# Stepwise Substitutions in a Nanobody Against a Coiled-Coil Protein

Target, a coiled coil domain-containing protein from Planctomycetota: MSTRKSELLAALIHDLKQERDELKLKVHLGKMELQQEWQALEDKLDTLNRRYDPLKDAVEETAEDVWDSLKLVGGEISEGFERIRKSL

Starting binder, a nanobody, with residues numbered sequentially along the chain: EVQLVESGGGLVQPGGSLRLSCVGSGRGFNDYSLGWYRQAPGQEPEFLARILTTGSTSYADSVKGRFTISRDLAKSTVYLQMDYLKPEDTAVYYCNAFNRKLLEMAWGQGTQVTVSS

The predicted pose of the binder on its target:
């Protein structure tokens, strides 16, 4: 059985939220510039989660229409967390 | 892509312990976050625990303090140590692997855990 795109997005969002929680304390203790980048990444994750929420019960074709956009934003957040981690 | 096989399930008395293992085969196991889920008959699947590629762990409130996720990357294995088992823990337990860069996911076949007197 192939995995639904909505399930892949749910897994991506779950992993990003877990990494957000891990990094949040470390970033709190960092420099102002790091905290500003952090806030932008948190805002992107909130937006991704809000755009995903109506898709979790949607049919596969509906999820496909927005898949490329949500995947791109998820990738940007993931890369941002990598930059944050390297700057700590 | 990775393929996953669980083992270690069985029948155990309340208060007992079990250690589940999930072995991955294929390339790139170190690039997957790994998790454990369970599903009892007639219930929705339930998240239990997840370990990220960074080593960060997270647990569902229902199992915190009783279940421990760990991994041995050299053996391509993720474990779930389950202590103080209760009849409510009776379910099929599944391991899951997710590569968030490639957006690839794999599930194991499941292993039955039954907690009964």
């Amino acid at each position: 059985m192939s995995t639904r795109k909505s399930e892949l997005l749910a897994a991506l969002i779950h992993d990003l939220k877990q990494e957000r929680d891990e990094l949040k304390l470390k970033v709190h203790l960092g420099k102002m510039e790091l905290q500003q980048e952090w806030q932008a990444l948190e805002d992107k994750l909130d937006t991704l989660n809000r755009r995903y929420d109506p898709l979790k019960d949607a049919v596969e074709e509906t999820a496909e229409d927005v898949w490329d956009s949500l995947k791109l934003v998820g990738g940007e957040i993931s890369e941002g967390f990598e930059r944050i981690r390297k700057s700590l | 892509e990775v393929q996953l096989v669980e083992s270690g399930g069985g029948l155990v008395q309340p208060g007992g312990s079990l250690r589940l293992s999930c072995v991955g085969s294929g390339r790139g196991f170190n690039d997957y976050s790994l998790g454990w889920y369970r599903q009892a008959p007639g219930q929705e699947p339930e998240f239990l625990a997840r370990i990220l590629t960074t080593g960060s762990t997270s647990y569902a409130d229902s199992v915190k303090g009783r279940f421990t996720i760990s991994r041995d990357l050299a053996k391509s294995t993720v474990y779930l140590q389950m202590d103080y088992l209760k009849p409510e823990d009776t379910a099929v337990y599944y391991c899951n692997a997710f590569n968030r860069k490639l957006l690839e996911m794999a599930w194991g076949q499941g292993t039955q855990v039954t907690v009964s007197s």

Every structure and every binding outcome below is computed from modelled complexes of target and binder; none has been measured.

Step 1. The substitution is Ser56 to His, in CDR2 of the starting binder, which serves as the first baseline. Predicted binding is about unchanged, so the baseline stays as it is. Ser56 makes a backbone hydrogen bond and a side-chain hydrogen bond to the target's Gln18, and rests against the target's Glu22. His56 keeps all of these. Both side chains are polar, which probably explains why this site accepts either one.

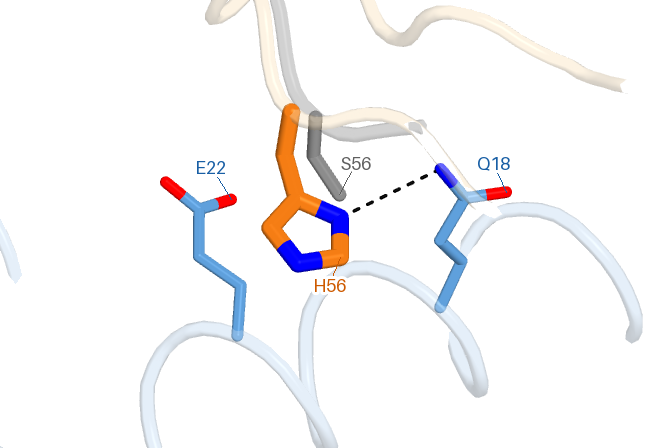
Close-up of Ser56 to His with the target's Gln18 and Glu22; the old side chain is gray, the new one orange and the target's residues blue. In every panel, a dashed line is a polar contact in that particular model; some don't hold up in repeat predictions, and the text doesn't count them.

Step 2. The substitution is Leu52 to Arg, also in CDR2. The variant ranks worse than the baseline in the model and is set aside. Leu52 lies against the target's Asp15, Gln18 and Glu19. Arg52 instead forms salt bridges with Asp15 and Glu22 and keeps contact only with Gln18. Meanwhile the binder's Arg50 loses its own salt bridge with Asp15, and Ser33 loses its hydrogen bond there. A likely reading is that the new positive charge competes for an acid the binder already uses.

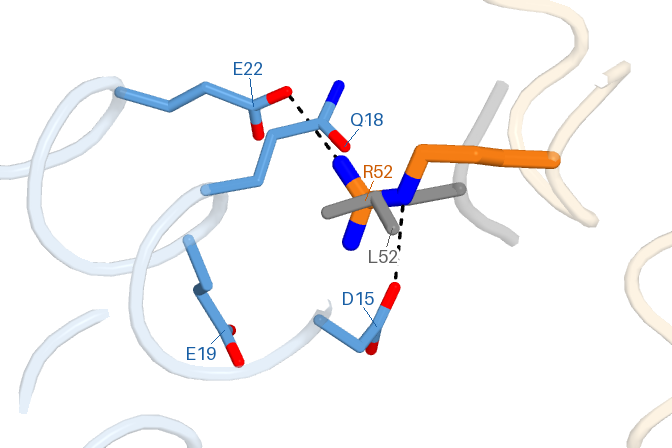
Close-up of Leu52 to Arg with the target's Asp15, Gln18, Glu19 and Glu22.

Step 3. The substitution is Ser33 to Arg, in CDR1. By the model, this variant is far less likely to bind, and the baseline stands. Ser33 is a small residue that hydrogen-bonds to the target's Asp15. With Arg33 the modelling settles on no reliable placement, so there are no new contacts to interpret. Opposite charges alone would favor arginine near an aspartate, so its much greater bulk is the more plausible problem.

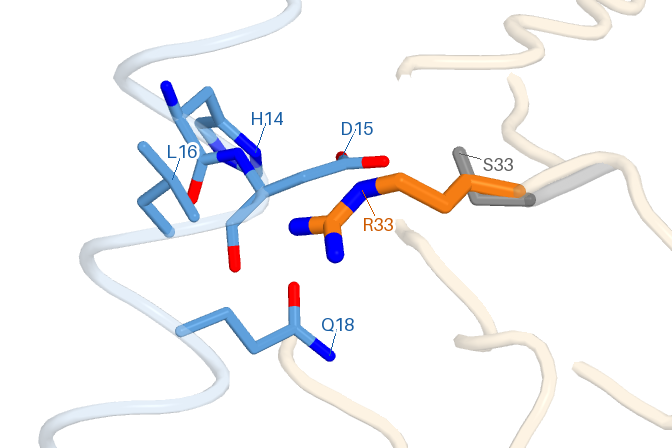
Close-up of Ser33 to Arg, with the variant laid onto the earlier design's pose, beside the target's His14, Asp15, Leu16 and Gln18.

Step 4. The substitution is Leu103 to Gly, in CDR3. Predicted affinity falls sharply, and the baseline is kept. Leu103 rests against the target's Trp67 and the carbon chain of Lys71. Gly103 has no side chain to offer; it makes only slight contact with the target's Leu8, and the whole binder shifts in the model. The loss of a hydrophobic anchor is the probable cause.

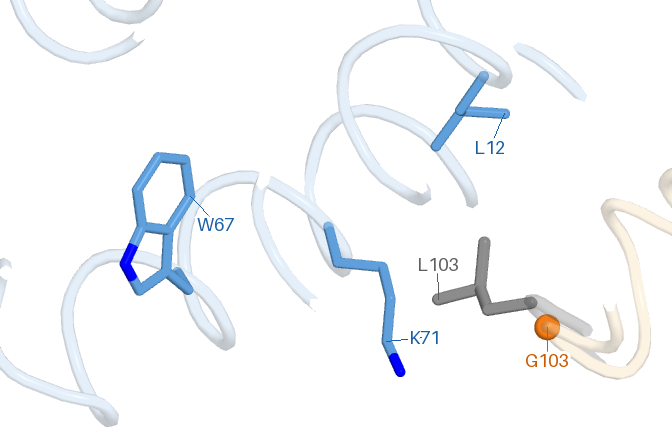
Close-up of Leu103 to Gly with the target's Leu12, Trp67 and Lys71.

Step 5. Two substitutions come together: Ser33 to Thr in CDR1 and Thr57 to Ile in CDR2. Computed binding hardly moves, and the baseline does not change. Thr33 keeps the hydrogen bond to the target's Asp15, as expected of a residue that also carries a hydroxyl. Residue 57 only grazes the target's Gln18, before and after. Arg50 does trade its salt bridge with Asp15 for contacts with Gln18, while the binder's Arg100 gains a salt bridge with Asp15. Because the pair was tried together, opposing effects could be hidden.

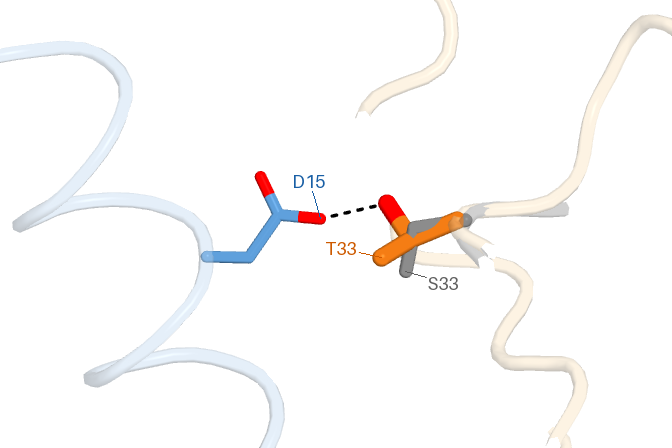
Close-up of Ser33 to Thr with the target's Asp15.

Step 6. The substitution is Leu52 to Thr, in CDR2. The variant ranks far worse in the model, leaving the baseline in place. Leucine's contacts with the target's Asp15 and Glu19 disappear, and Thr52 touches only Gln18. Arg50 also loses its salt bridge with Asp15 and its backbone hydrogen bond to Gln18. New contacts appear elsewhere, including a hydrogen bond from Ser58 to Gln18, but they do not compensate. Threonine is probably too small and too polar to replace leucine here.

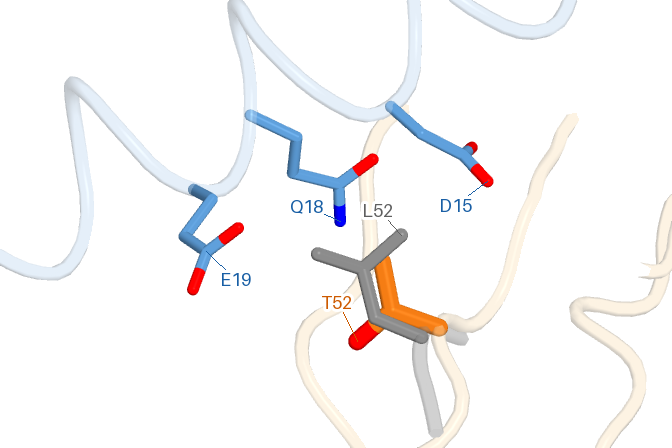
Close-up of Leu52 to Thr with the target's Asp15, Gln18 and Glu19.

Step 7. The substitution is Phe98 to Met, in CDR3. Predicted binding is weaker, and the baseline carries on. Phe98 sits against the target's Ala11 and Leu12. Met98 keeps both and adds Leu8 and Asp15, so the contacts do not explain the drop. One possibility is that the flat, rigid aromatic ring suits this spot better than a flexible chain.

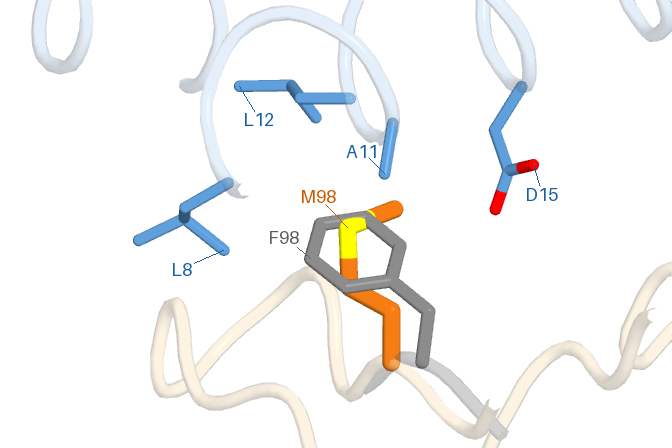
Close-up of Phe98 to Met with the target's Leu8, Ala11, Leu12 and Asp15.

Step 8. The substitution is Leu103 to Met, in CDR3. Predicted affinity rises, and the Met103 variant becomes the new baseline. Leu103 touches the target's Trp67 and Lys71; Met103 keeps both and also reaches Leu8, Leu9 and Leu12. Nearby, the binder's Met105 gains contact with Thr3 and Glu7, and Trp107 gains a hydrogen bond to Glu7. The longer, flexible, hydrophobic side chain probably covers more of this leucine-rich patch.

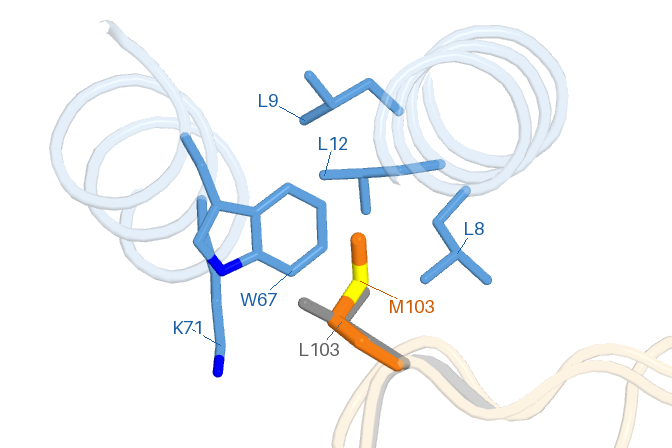
Close-up of Leu103 to Met with the target's Leu8, Leu9, Leu12, Trp67 and Lys71.

Step 9. The substitution is Arg50 to Asn, in CDR2. The model puts this variant below the baseline, which still has Arg50 and Met103. Arg50 lies against the target's His14, forms a salt bridge with Asp15 and makes a backbone hydrogen bond to Gln18. Asn50 keeps just one link, a side-chain hydrogen bond to Gln18. Asparagine is shorter and uncharged, so losing the attraction to Asp15 is a likely part of the cost.

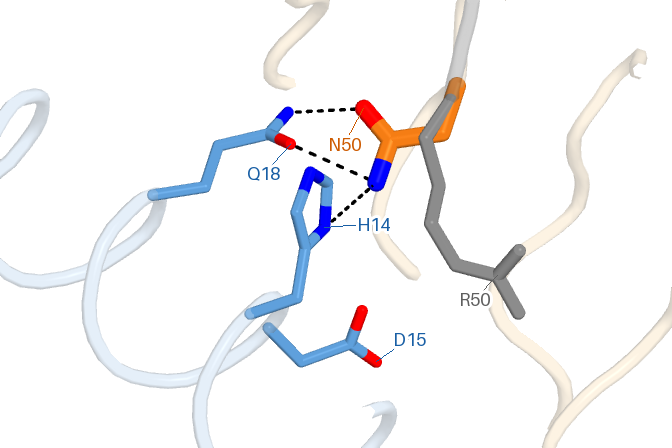
Close-up of Arg50 to Asn with the target's His14, Asp15 and Gln18.

Step 10. The substitution is Ser58 to Gln, in CDR2. Computed binding goes down by a wide margin, and the baseline is unchanged. Both Ser58 and Gln58 rest against the target's Gln18, so the direct contact explains little. Around it, Arg50 loses its backbone hydrogen bond to Gln18, and Phe98 and Met105 give up contacts with Leu8 and Thr3. The bulkier glutamine may be crowding its neighbors.

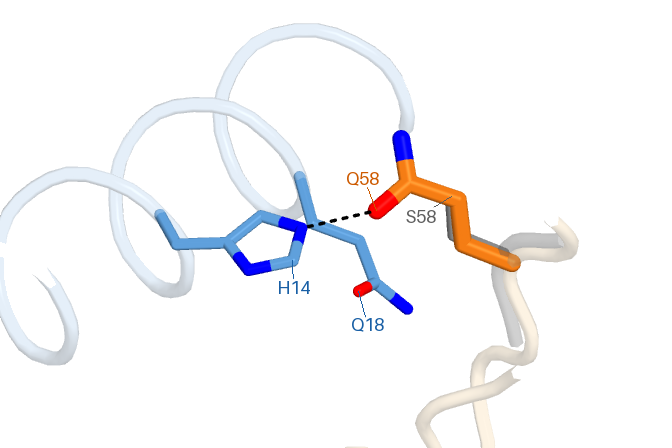
Close-up of Ser58 to Gln with the target's His14 and Gln18.

Step 11. Two substitutions come together: Leu52 to Tyr in CDR2, and Met103 back to Leu in CDR3. By the model, the pair is far less likely to bind than the baseline, which keeps Leu52 and Met103. Tyr52 gains a hydrogen bond to the target's His14 but loses contact with Glu19. Leu103 no longer reaches Leu8, Leu9 or Trp67. Step 8 suggests that the return to leucine costs something, but Tyr52 was never tested alone, so the loss cannot be divided between them.

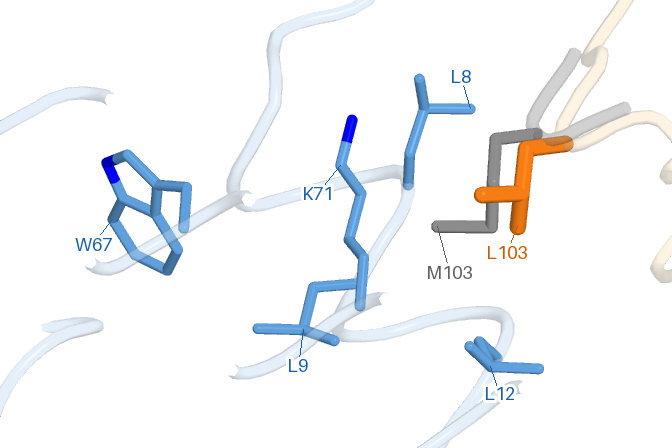
Close-up of Met103 to Leu with the target's Leu8, Leu9, Leu12, Trp67 and Lys71.

Step 12. The substitution is Ser56 to Asp, in CDR2. It ranks worse in the model, and the baseline holds. Ser56 has two hydrogen bonds to the target's Gln18, one from its backbone and one from its side chain; Asp56 has neither. It does gain a salt bridge with the target's Arg85, but its negative charge also sits close to Glu22. Repulsion between these like charges is a reasonable explanation.

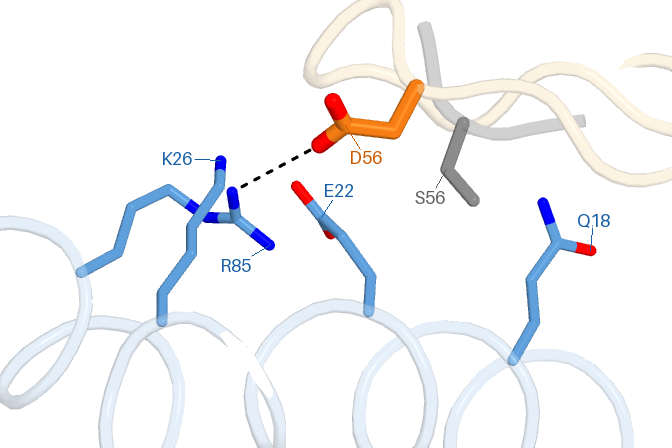
Close-up of Ser56 to Asp with the target's Gln18, Glu22, Lys26 and Arg85.

Step 13. The substitution is Ile51 to Pro, in CDR2. Predicted binding is much weaker, so the baseline remains. Ile51 itself scarcely meets the target, making only light contact with Gln18, and Pro51 makes no lasting contact. The larger changes are around it: Ser33 loses its hydrogen bond to Asp15, while Phe47 and Arg50 come away from His14. Proline's rigid ring probably disturbs the loop that positions these residues.

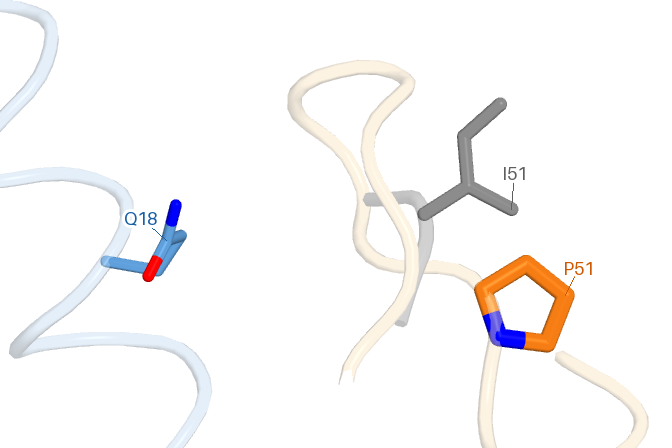
Close-up of Ile51 to Pro with the target's Gln18.

Step 14. The substitution is Leu52 to Ser, in CDR2. The variant falls far below the baseline in predicted ranking and is not kept. Leucine's contacts with the target's Asp15, Gln18 and Glu19 shrink to a light touch on Gln18. Arg50 and Ser56 each lose a hydrogen bond to Gln18 as well. Serine is small and polar, and probably leaves the space leucine occupied poorly filled.

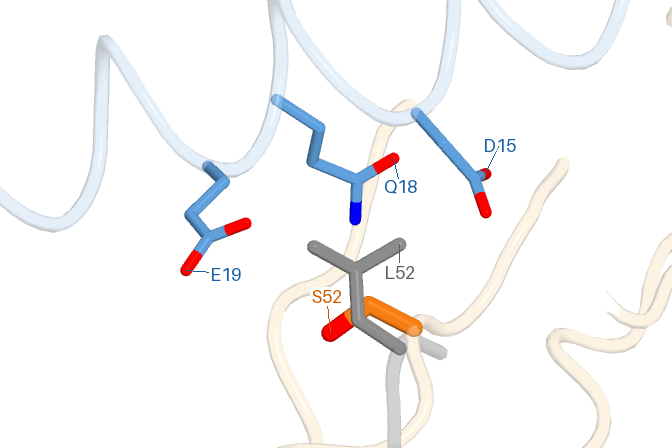
Close-up of Leu52 to Ser with the target's Asp15, Gln18 and Glu19.

Step 15. The substitution is Thr54 to Trp, in CDR2. Predicted binding is stronger, and the baseline now carries Trp54 along with Met103. Thr54 hydrogen-bonds to the target's Glu22 and rests against Arg85. Trp54 keeps both and adds contact with Glu19. The gain comes despite the loss of Arg50's backbone hydrogen bond to Gln18. Tryptophan's large aromatic surface probably covers more of this charged stretch of helix.

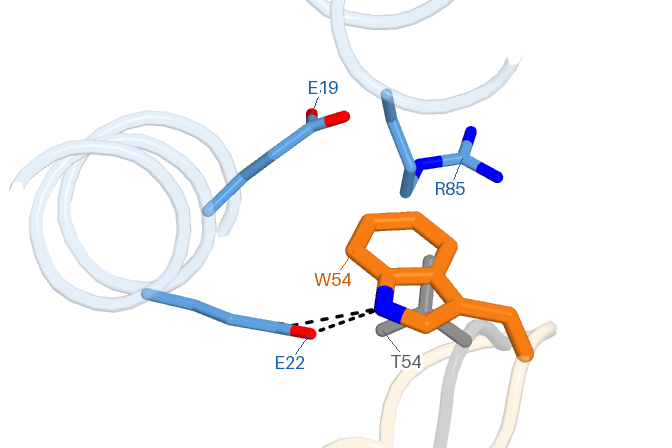
Close-up of Thr54 to Trp with the target's Glu19, Glu22 and Arg85.

Step 16. Two substitutions come together: Ser56 to His in CDR2 and Lys101 to Arg in CDR3. The pair ranks better in the model, and both join the baseline. His56 keeps the backbone hydrogen bond to the target's Gln18, adds a side-chain one, and rests against Gln18 and Glu22; the side-chain hydrogen bond that Ser56 made to Glu22 is gone. Arg101 loses the salt bridge Lys101 had with Glu82. The contacts point toward His56, but it made little difference alone in step 1, on an earlier baseline, so the credit stays shared.

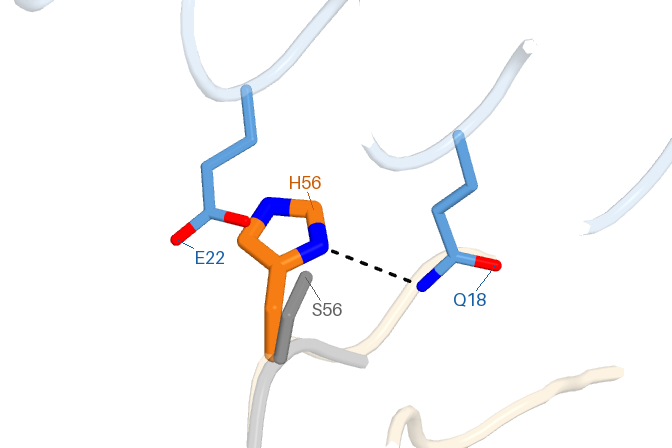
Close-up of Ser56 to His with the target's Gln18 and Glu22.

Step 17. The substitution is Leu52 to Asn, in CDR2. Predicted affinity drops steeply, and the baseline is retained. Asn52 gains a hydrogen bond to the target's Glu22 but loses all of leucine's contacts with Asp15, Gln18 and Glu19. Trp54 is pulled away from Glu22, and Arg50 loses its salt bridge with Asp15. One polar bond seems a poor exchange for leucine's hydrophobic surface.

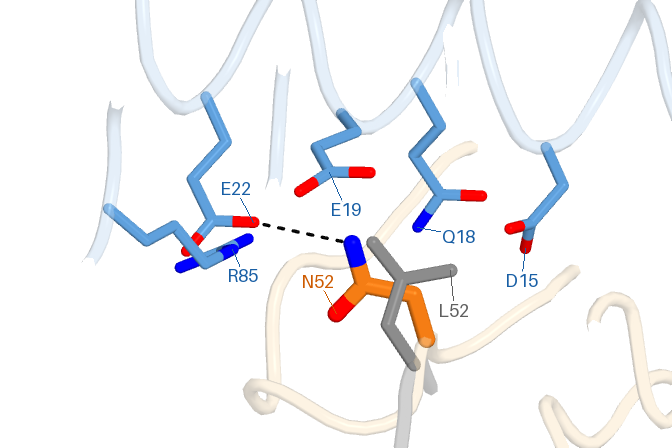
Close-up of Leu52 to Asn with the target's Asp15, Gln18, Glu19, Glu22 and Arg85.

Step 18. Two substitutions come together: His56 to Phe in CDR2 and Arg100 to Lys in CDR3. Computed binding goes down, and the baseline keeps His56 and Arg100. Phe56 still rests against the target's Gln18 and Glu22 but loses the side-chain hydrogen bond to Gln18, since phenylalanine is nonpolar. Lys100 retains the contact with Leu12, the salt bridge with Glu19 and the hydrogen bond to Ser78. The contacts therefore hint at Phe56, without isolating it.

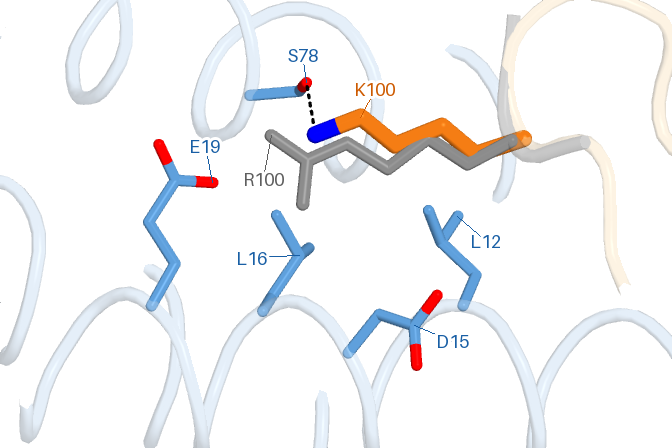
Close-up of Arg100 to Lys with the target's Leu12, Asp15, Leu16, Glu19 and Ser78.

Step 19. Two substitutions come together, both in CDR2: Leu52 to Ile and His56 to Thr. The model ranks the pair far worse, and the baseline stays. Ile52 holds on to the target's Gln18 and Glu19 but loses Asp15. Thr56 exchanges its side-chain hydrogen bond to Gln18 for one to Glu22. Arg50 also loses its salt bridge with Asp15. Isoleucine is as hydrophobic as leucine but differently branched, so shape may matter, though the two effects cannot be separated.

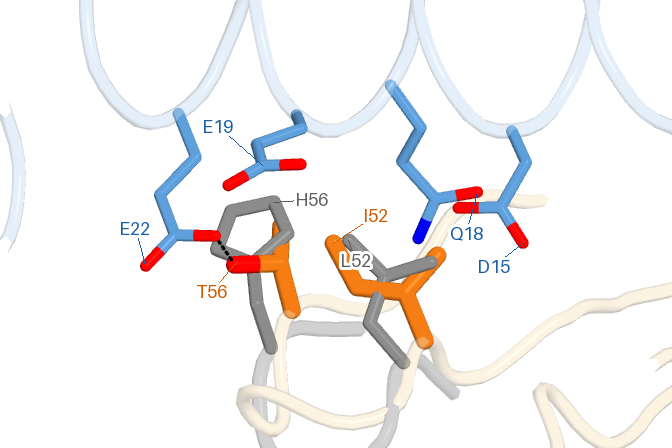
Close-up of Leu52 to Ile and His56 to Thr with the target's Asp15, Gln18, Glu19 and Glu22.

The best design overall is the baseline set at step 16, with Trp54, His56, Arg101 and Met103; its predicted binding is far stronger than the starting binder's: EVQLVESGGGLVQPGGSLRLSCVGSGRGFNDYSLGWYRQAPGQEPEFLARILTWGHTSYADSVKGRFTISRDLAKSTVYLQMDYLKPEDTAVYYCNAFNRRLMEMAWGQGTQVTVSS

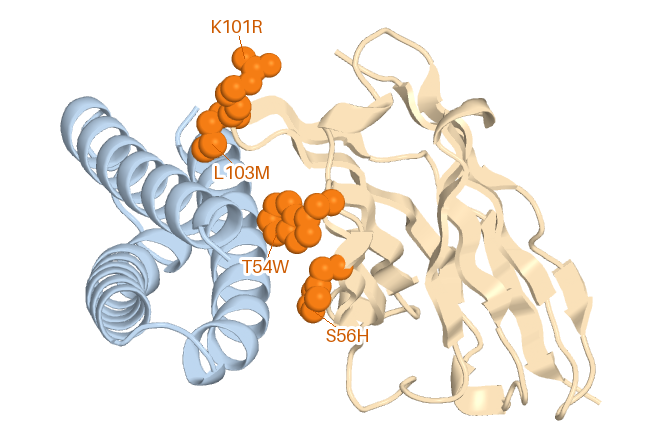
The whole final complex, with the target in pale blue, the binder in pale orange and the side chains that differ from the start as orange spheres.

This target offers a helical surface with a leucine-rich patch at one end and a run of acidic and polar residues beside it, and the predictions favor a binder that matches each part. Against the patch, position 103 favors a long hydrophobic side chain: methionine over leucine, with glycine far behind. Position 98 favors phenylalanine over methionine. Along the polar stretch, position 50 favors arginine, which can pair with Asp15, over asparagine.

Position 52 is the strictest. Leucine outranks every alternative tried, whether charged, polar, aromatic or branched differently, and each one loses some of its contact with Asp15, Gln18 and Glu19; tyrosine and isoleucine, however, were tested only in pairs. Position 54 favors a broad aromatic, tryptophan, over threonine. Position 56 suits serine or histidine, and a negative charge near Glu22 is best avoided.

Small residues are favored at 33, where threonine is tolerated alongside another change but arginine is not, and at 58, where serine outranks glutamine. Proline at 51 is worth avoiding even though that residue hardly meets the target. The value of arginine at 101, and the cost of lysine at 100, remain open because neither was tested alone.